Student: The target has a helical aspartate that the binder's CDR2 loop hydrogen-bonds through several backbone groups at once. What are the two proteins?

Tutor: The target is a DUF4258 domain-containing protein from unclassified Betaproteobacteria, possibly just one domain of it, and the binder is a nanobody. All structures and binding effects here are computed, not measured.

Student: So the target is: MEVAAMATYFTEHARARMQQRGISAAAIDMLLSYGRTSHDHHGGEIVFFDKAARERLAKQDPAAARLARTYAVLGSDGMVVTVGHRYRRIRH

And the starting nanobody, numbered sequentially along its chain, is: QVQLQESGGGLVQAGGSLRLSCAASGSVSRLPMMTWYRQAPGKQREWVATMKILTSPQYASSVEGRFTLSRDNAKNTVYLQMNSLKPEDTAVYYCNLVQFGREYWGQGTQVTVSS

Predicted starting complex, target first:
Amino acid sequence: MEVAAMATYFTEHARARMQQRGISAAAIDMLLSYGRTSHDHHGGEIVFFDKAARERLAKQDPAAARLARTYAVLGSDGMVVTVGHRYRRIRH
Amino acid sequence: QVQLQESGGGLVQAGGSLRLSCAASGSVSRLPMMTWYRQAPGKQREWVATMKILTSPQYASSVEGRFTLSRDNAKNTVYLQMNSLKPEDTAVYYCNLVQFGREYWGQGTQVTVSS
Repeated sequence: MEVAAMATYFTEHARARMQQRGISAAAIDMLLSYGRTSHDHHGGEIVFFDKAARERLAKQDPAAARLARTYAVLGSDGMVVTVGHRYRRIRH
Repeated sequence: QVQLQESGGGLVQAGGSLRLSCAASGSVSRLPMMTWYRQAPGKQREWVATMKILTSPQYASSVEGRFTLSRDNAKNTVYLQMNSLKPEDTAVYYCNLVQFGREYWGQGTQVTVSS
């Protein structure tokens, strides 16, 4: 069931990024349920945990700090086109 | 902006089966998390089962092995197959959808299991 959902709703790129970045299916479940969306400049949407959601996650499970940085990019058809982690500081 | 419509409830003899449907319309993502709750008269609403987005469905211990979730994504519909029904399964069954931090509820469908 999980494999079929992954193939049906995630691009090959997004699935590869999950493997590469160690992002679990469970983390994406949480993100798609409780994350917030924001429109990007290219007609897509980014899904991420806002501050309130990150605080709730940390309260429930302090080890979930990594989950709190997870984001996904949705295409116009609603498919997940990529995933990753938000970096606290971007240098270089 | 999301509407949920439950159906499939009714009266059934103990040991029988029913199939509940929850159809979602409006601004529904391709992979909404959908949950069934039930509430018997005079009792608090209780969790029954959750159709997870990417991971296996979860069931309350009282229904595991008897109830099965499935999904038809083309119709944005989740089904709850209820087998080996018992009188204690009698309740109004509610569909719940969570997506992007927002929660939506259906109106409920009555299930009555006679002994």

Taking that as the reference, what does P32A do? Binder Pro32, in CDR1, has no steady target contact.

Tutor: It is predicted to be probably damaging, so the reference stands. The mutant cannot be placed reliably on the target. Contacts don't explain this, though proline may help shape the loop.

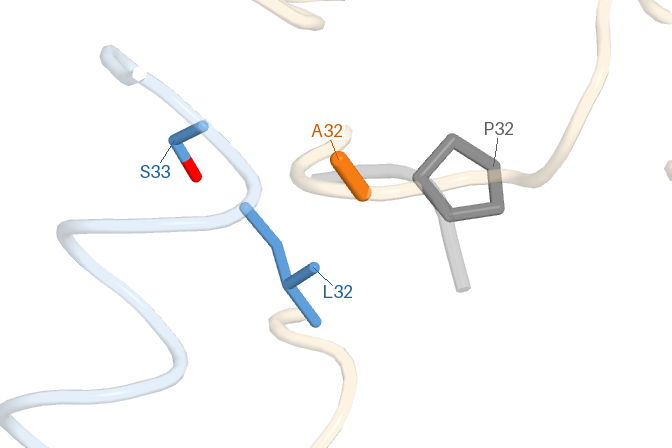
P32A near target Leu32 and Ser33, with the old side chain gray, the new one orange and target residues blue. The close-ups each come from a single predicted structure, whose polar contacts are dashed; a bond that most other predictions lack is treated as absent in the text.

Student: What about L54P in CDR2? Binder Leu54 lies against target Ala5, Met6, Phe10, Ala25, Ile28 and Asp29, and its backbone bonds to Asp29, that helical aspartate.

Tutor: Predicted binding is greatly reduced, and no dependable pose emerges. Proline lacks both a backbone NH and leucine's reach, so it probably serves neither the aspartate nor the hydrophobic pocket.

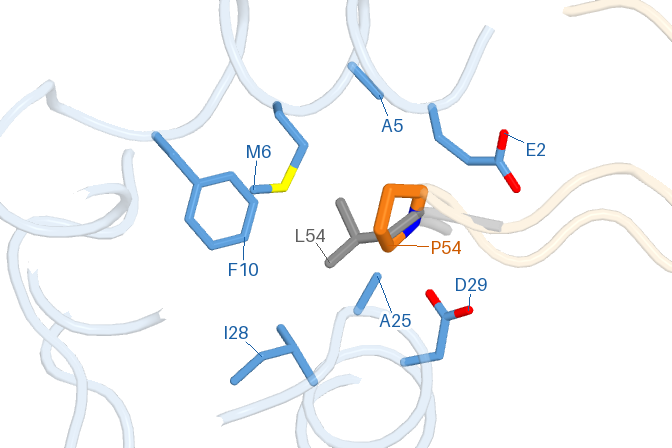
L54P laid onto the reference pose, with target Met6, Phe10, Ile28 and Asp29.

Student: And G101A? In CDR3, binder Gly101 hydrogen-bonds to the backbones of target Ser33 and Gly35.

Tutor: This is predicted to be advantageous and becomes the reference. Alanine keeps both bonds and adds contact with target Tyr34. Its methyl probably buries a little more surface and may steady the loop.

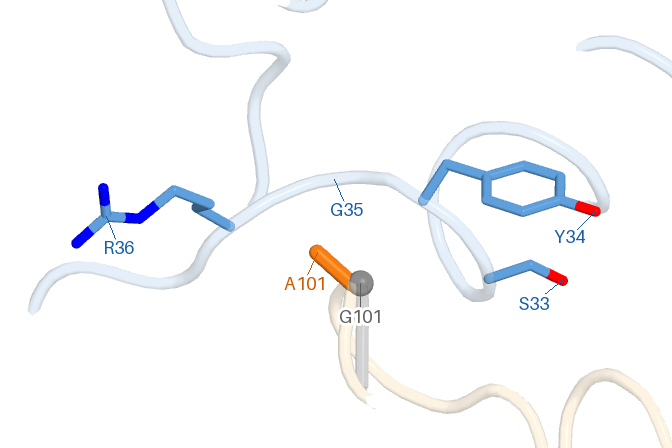
G101A beside target Ser33, Tyr34 and Gly35.

Student: Suppose S29N and P32A come together. Binder Ser29 has no steady contact, while Pro32 now rests on target Leu32 and Ser33.

Tutor: The mutant is a better predicted binder, and both substitutions carry forward. Asn29 only grazes target Tyr9, Asp77 and Gly78, and Ala32 keeps the contact with target Leu32. Binder Arg30 shifts its hydrogen bond from the Asp77 backbone to that of Gly78, and Leu54 gains contact with target Met6. CDR1 may sit differently, but neither substitution can be credited alone.

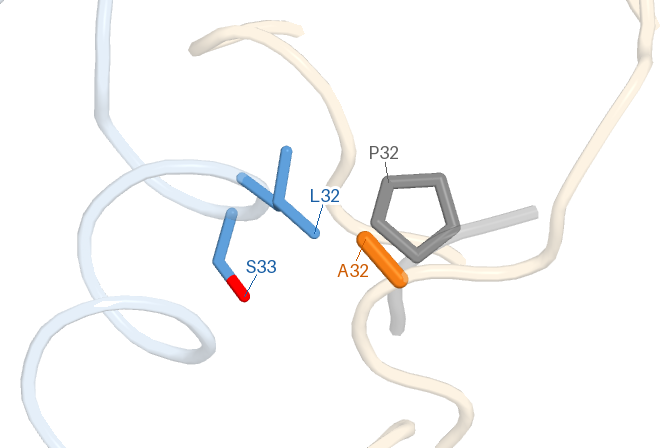
P32A, one of the two substitutions, beside target Leu32 and Ser33.

Student: What happens with A101G? Binder Ala101 has its two backbone bonds and touches target Tyr34.

Tutor: It is predicted to be strongly damaging. Glycine loses target Tyr34 and the bond to Gly35, and binder Leu54 loses Met6. That supports the idea that the methyl helps seat CDR3, so alanine stays.

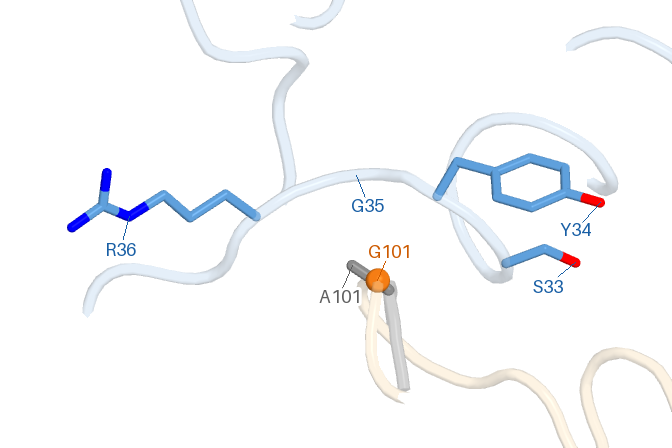
A101G with target Ser33, Tyr34 and Gly35.

Student: How does L54V fare? Binder Leu54 currently touches target Met6, Phe10, Ala25, Ile28 and Asp29.

Tutor: Predicted binding is reduced. Valine keeps the backbone bond to target Asp29 but misses Met6 and Ile28. It is hydrophobic, yet apparently too short to fill the pocket.

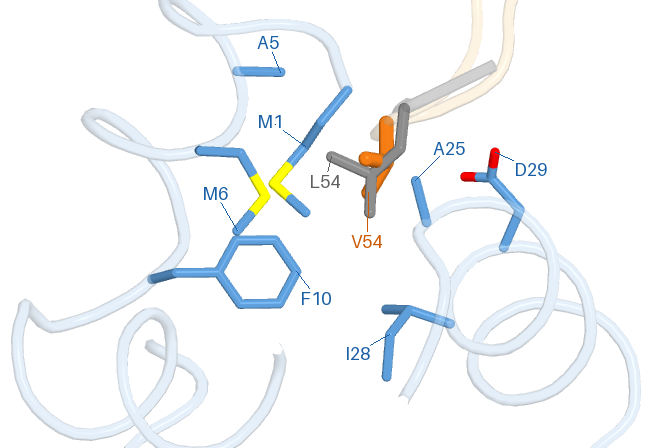
L54V among target Met6, Phe10, Ala25, Ile28 and Asp29.

Student: And I53L next door? Binder Ile53 leans on target Tyr9 and bonds to Asp29 through its backbone.

Tutor: Predicted binding is improved, making this the reference. Leucine keeps both interactions and also reaches target Ala5 and Phe10, although binder Asn73 loses its hydrogen bond to Tyr9. Branching farther from the backbone probably suits this nonpolar surface.

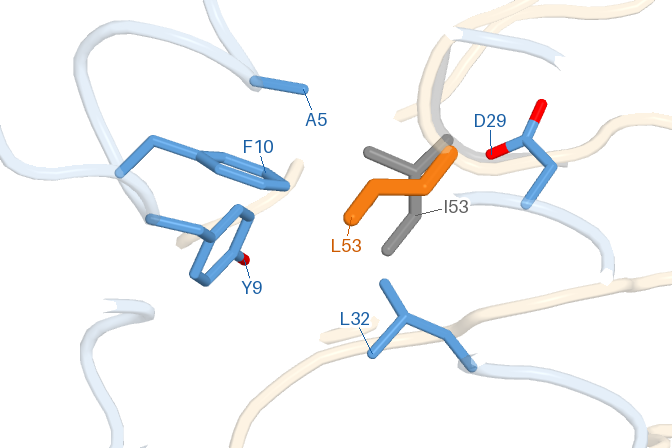
I53L with target Ala5, Tyr9, Phe10 and Asp29.

Student: What does L54P do in this background? Besides its pocket contacts and Asp29 bond, binder Leu54 now bonds to the backbone of target Glu2.

Tutor: It is a far poorer predicted binder, again without a credible pose. The neighboring leucine doesn't seem to make up for the missing NH and side-chain length.

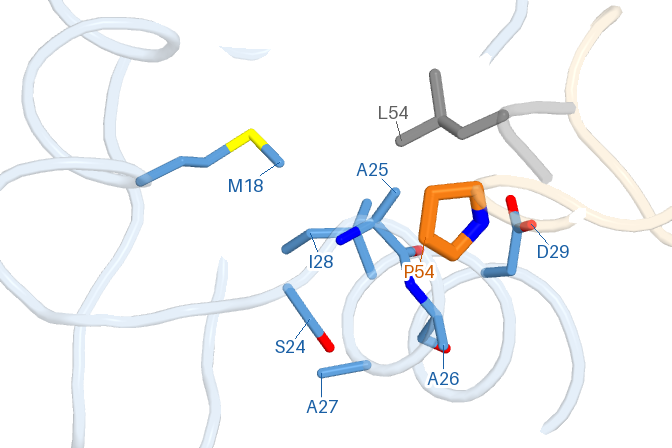
L54P laid onto the reference pose, near target Ala25, Ala26, Ile28 and Asp29.

Student: Then R30F, in CDR1? Binder Arg30 lies on target Tyr9 and hydrogen-bonds to the Gly78 backbone.

Tutor: The substitution is predicted to be advantageous and joins the reference. Phenylalanine gives up the hydrogen bond but touches both target Tyr9 and Leu32. A flat, nonpolar ring probably covers them better than a flexible, charged chain.

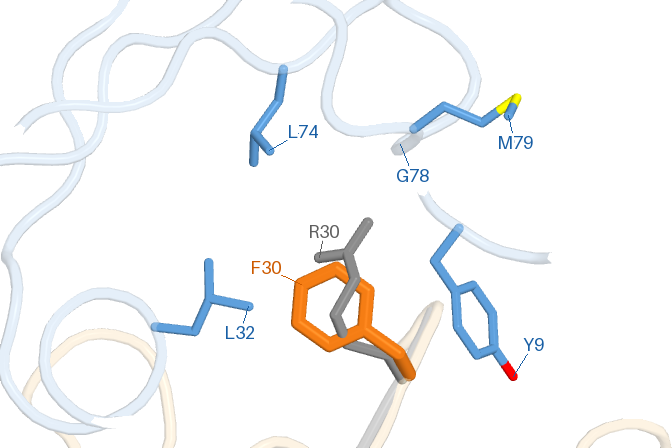
R30F with target Tyr9, Leu32 and Gly78.

Student: How about V98Y with F100V? Binder Val98 touches target Ser33 and Tyr34. Phe100 nestles against target Leu32, Thr37, Val47 and Leu74, and bonds to the backbones of Leu32 and Ser33.

Tutor: Predicted binding is sharply reduced. Tyr98 retains only target Tyr34, while Val100 keeps the backbone bonds but stops packing against target Leu32 and Leu74. Binder Ala101 loses Tyr34, though Phe30 gains Leu74. An underfilled hollow, a crowding tyrosine or both could be responsible.

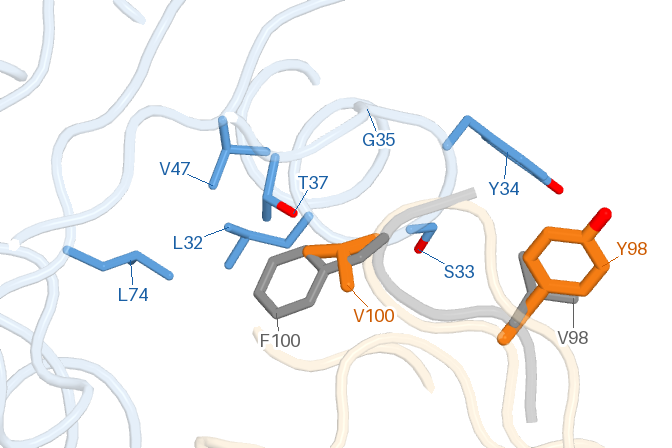
V98Y and F100V with target Leu32, Tyr34, Thr37, Val47 and Leu74.

Student: And F30I with A32F? Binder Phe30 touches target Tyr9 and Leu32, and Ala32 touches the same leucine.

Tutor: Together they are predicted to be very damaging. Ile30 keeps only target Tyr9, Phe32 finds no new partner, and binder Leu54 loses its bond to Glu2. Moving the bulk along CDR1 may spoil the fit, but the two effects can't be separated.

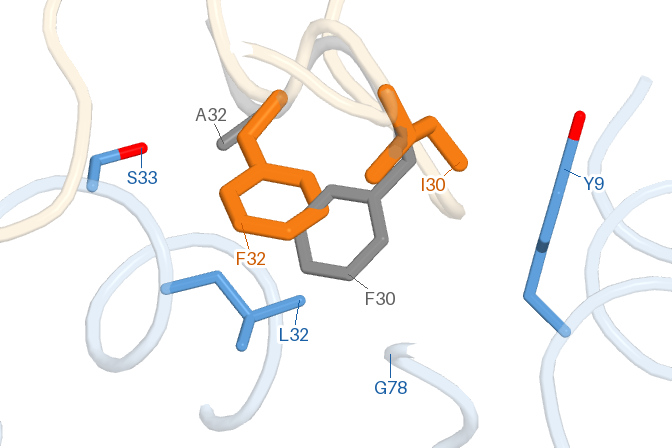
F30I and A32F near target Tyr9, Leu32 and Ser33.

Student: What of F100P alone? Binder Phe100 has its hydrophobic hollow and two backbone bonds.

Tutor: That mutant is a much poorer predicted binder. Proline still touches target Leu32, Thr37 and Val47, but loses Leu74 and both bonds. Binder Ala101 also loses its bond to Ser33, and Val98 its contact with Tyr34. Proline probably disrupts the backbone pairing, and a new salt bridge from binder Arg71 to target Glu2 doesn't compensate.

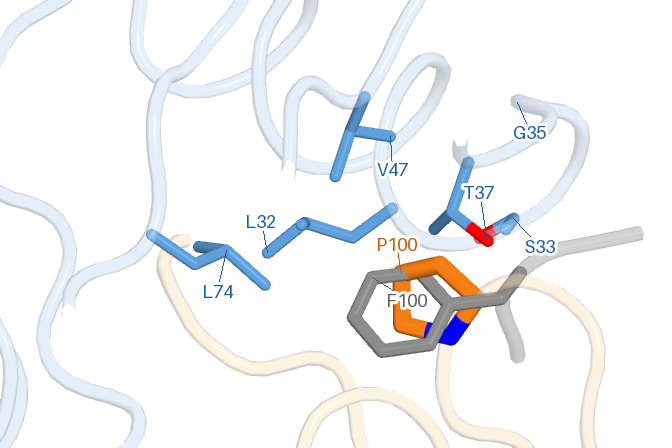
F100P with target Leu32, Ser33, Thr37, Val47 and Leu74.

Student: What about L54R? Binder Leu54 sits by target Met6, Phe10 and Ile28, with the acidic Glu2 and Asp29 close by.

Tutor: Predicted binding is heavily reduced, with no trustworthy pose. Those acids bond to the backbone here, while the side chain's surroundings are mostly nonpolar and probably unsuited to a long, charged group.

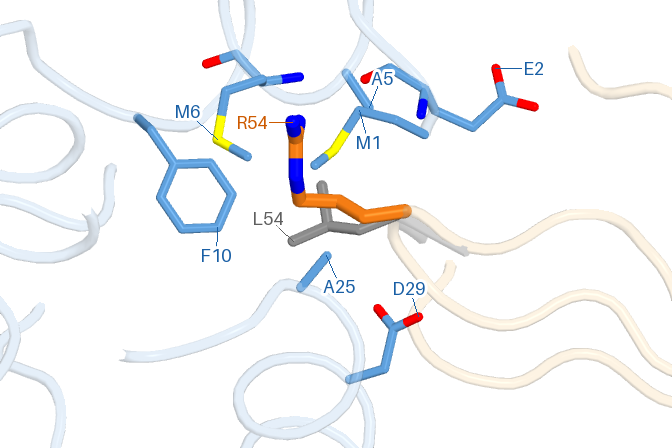
L54R laid onto the reference pose, with target Glu2, Met6, Phe10 and Asp29.

Student: And L54H, replacing the same leucine in that pocket?

Tutor: Histidine is predicted to be severely damaging too, and the complex is left uncertain. Its polar ring would likely shed water without finding good partners inside.

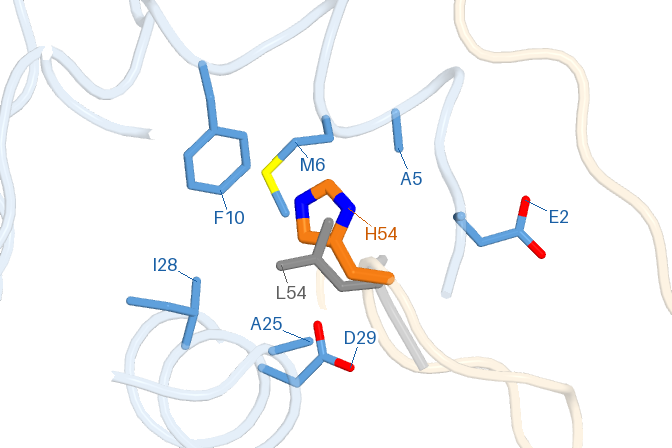
L54H laid onto the reference pose, with target Met6, Phe10, Ile28 and Asp29.

Student: Consider L53K with T55L. Binder Leu53 touches target Ala5 and Tyr9, and Thr55 touches Ala25 and Ala26. Both backbones bond to Asp29, as does the threonine hydroxyl.

Tutor: Predicted binding is greatly reduced. The backbone bonds survive, but Lys53 loses target Ala5, and Leu55 loses Ala25 and the hydroxyl's bond. Binder Leu54 also lets go of Glu2 and Met6. Either the new charge or the missing hydroxyl could unsettle CDR2.

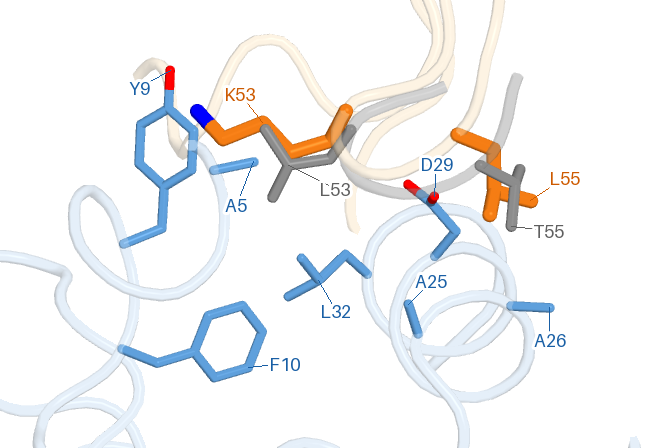
L53K and T55L with target Ala5, Tyr9, Ala25, Ala26 and Asp29.

Student: What about L54F with F100R? Binder Leu54 occupies the pocket by target Met6 and Phe10, and Phe100 the hollow by Val47 and Leu74.

Tutor: The pair gives a far poorer predicted binder. Phe54 gains target Tyr9 but loses Met6 and the Glu2 bond. Arg100 keeps its backbone bonds and forms a salt bridge with target Glu45, yet packs only against Thr37. Lost hydrophobic contact plausibly outweighs the ion pair, though neither substitution is isolated.

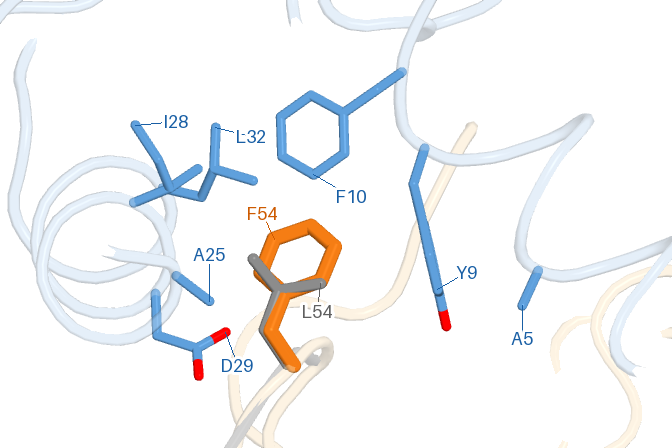
L54F, one of the two substitutions, with target Tyr9, Phe10, Ile28 and Asp29.

Student: And N29D? Binder Asn29 just brushes target Tyr9, Asp77 and Gly78.

Tutor: It is predicted to be strongly damaging, leaving no reliable pose. Such light contacts explain little, but the new negative charge may repel target Asp77, which neutral serine and asparagine would not.

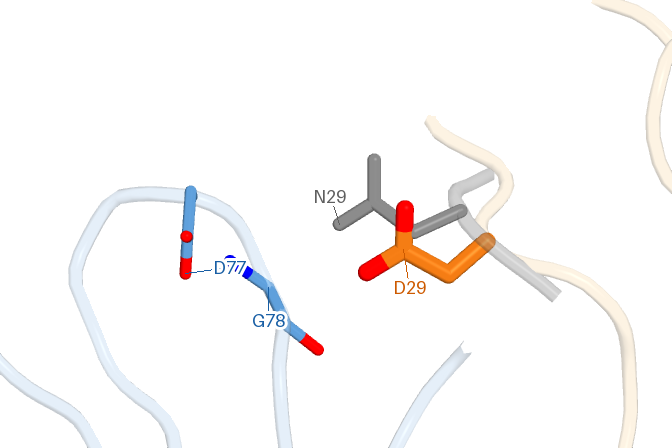
N29D laid onto the reference pose, near target Asp77 and Gly78.

Student: How does L54G fare? Binder Leu54 still has its pocket contacts and its bonds to target Glu2 and Asp29.

Tutor: Predicted binding is much reduced, and the mutant has no convincing placement. Glycine retains an NH, but presumably empties the pocket and loosens the loop.

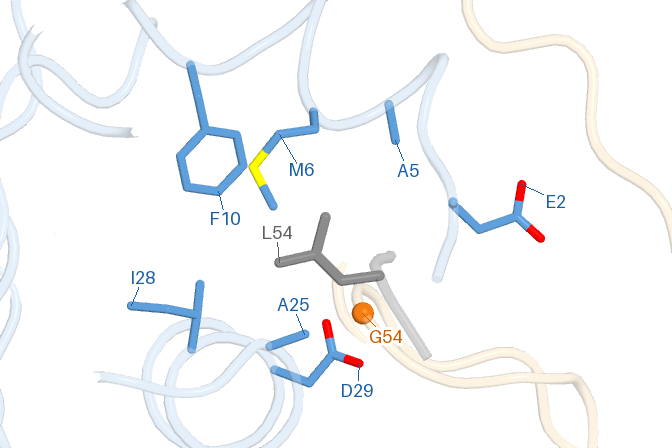
L54G laid onto the reference pose, with target Met6, Phe10, Ile28 and Asp29.

Student: Which design comes out best overall?

Tutor: The one carrying S29N, R30F, P32A, I53L and G101A. It is a far better predicted binder than the start, with a confidently modelled interface.

Its sequence is: QVQLQESGGGLVQAGGSLRLSCAASGSVNFLAMMTWYRQAPGKQREWVATMKLLTSPQYASSVEGRFTLSRDNAKNTVYLQMNSLKPEDTAVYYCNLVQFAREYWGQGTQVTVSS

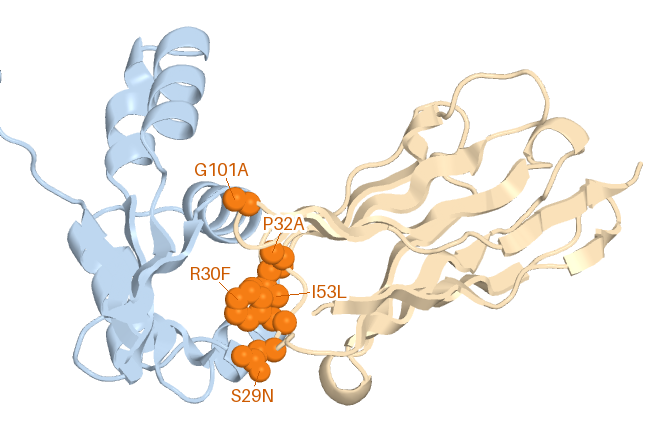
The final complex, with the target pale blue, the binder pale orange and side chains that differ from the start as orange spheres.

Student: So what does this target want from a binder?

Tutor: The predictions favor two hydrophobic anchors held by backbone hydrogen bonds. One is binder Leu54, in the pocket of target Met6, Phe10 and Ile28, with Leu53 and Thr55 helping to grip target Asp29. The other is binder Phe100, against target Leu32, Thr37, Val47 and Leu74, followed by alanine at 101 to touch Tyr34. In CDR1, they favor an aromatic ring at 30 over target Tyr9 and Leu32, and a neutral residue at 29.

They disfavor proline at either anchor, shorter, polar or charged side chains at 54, glycine at 101 and aspartate at 29. Smaller or charged residues at 100 also look unfavorable, though valine and arginine appear there only alongside other substitutions.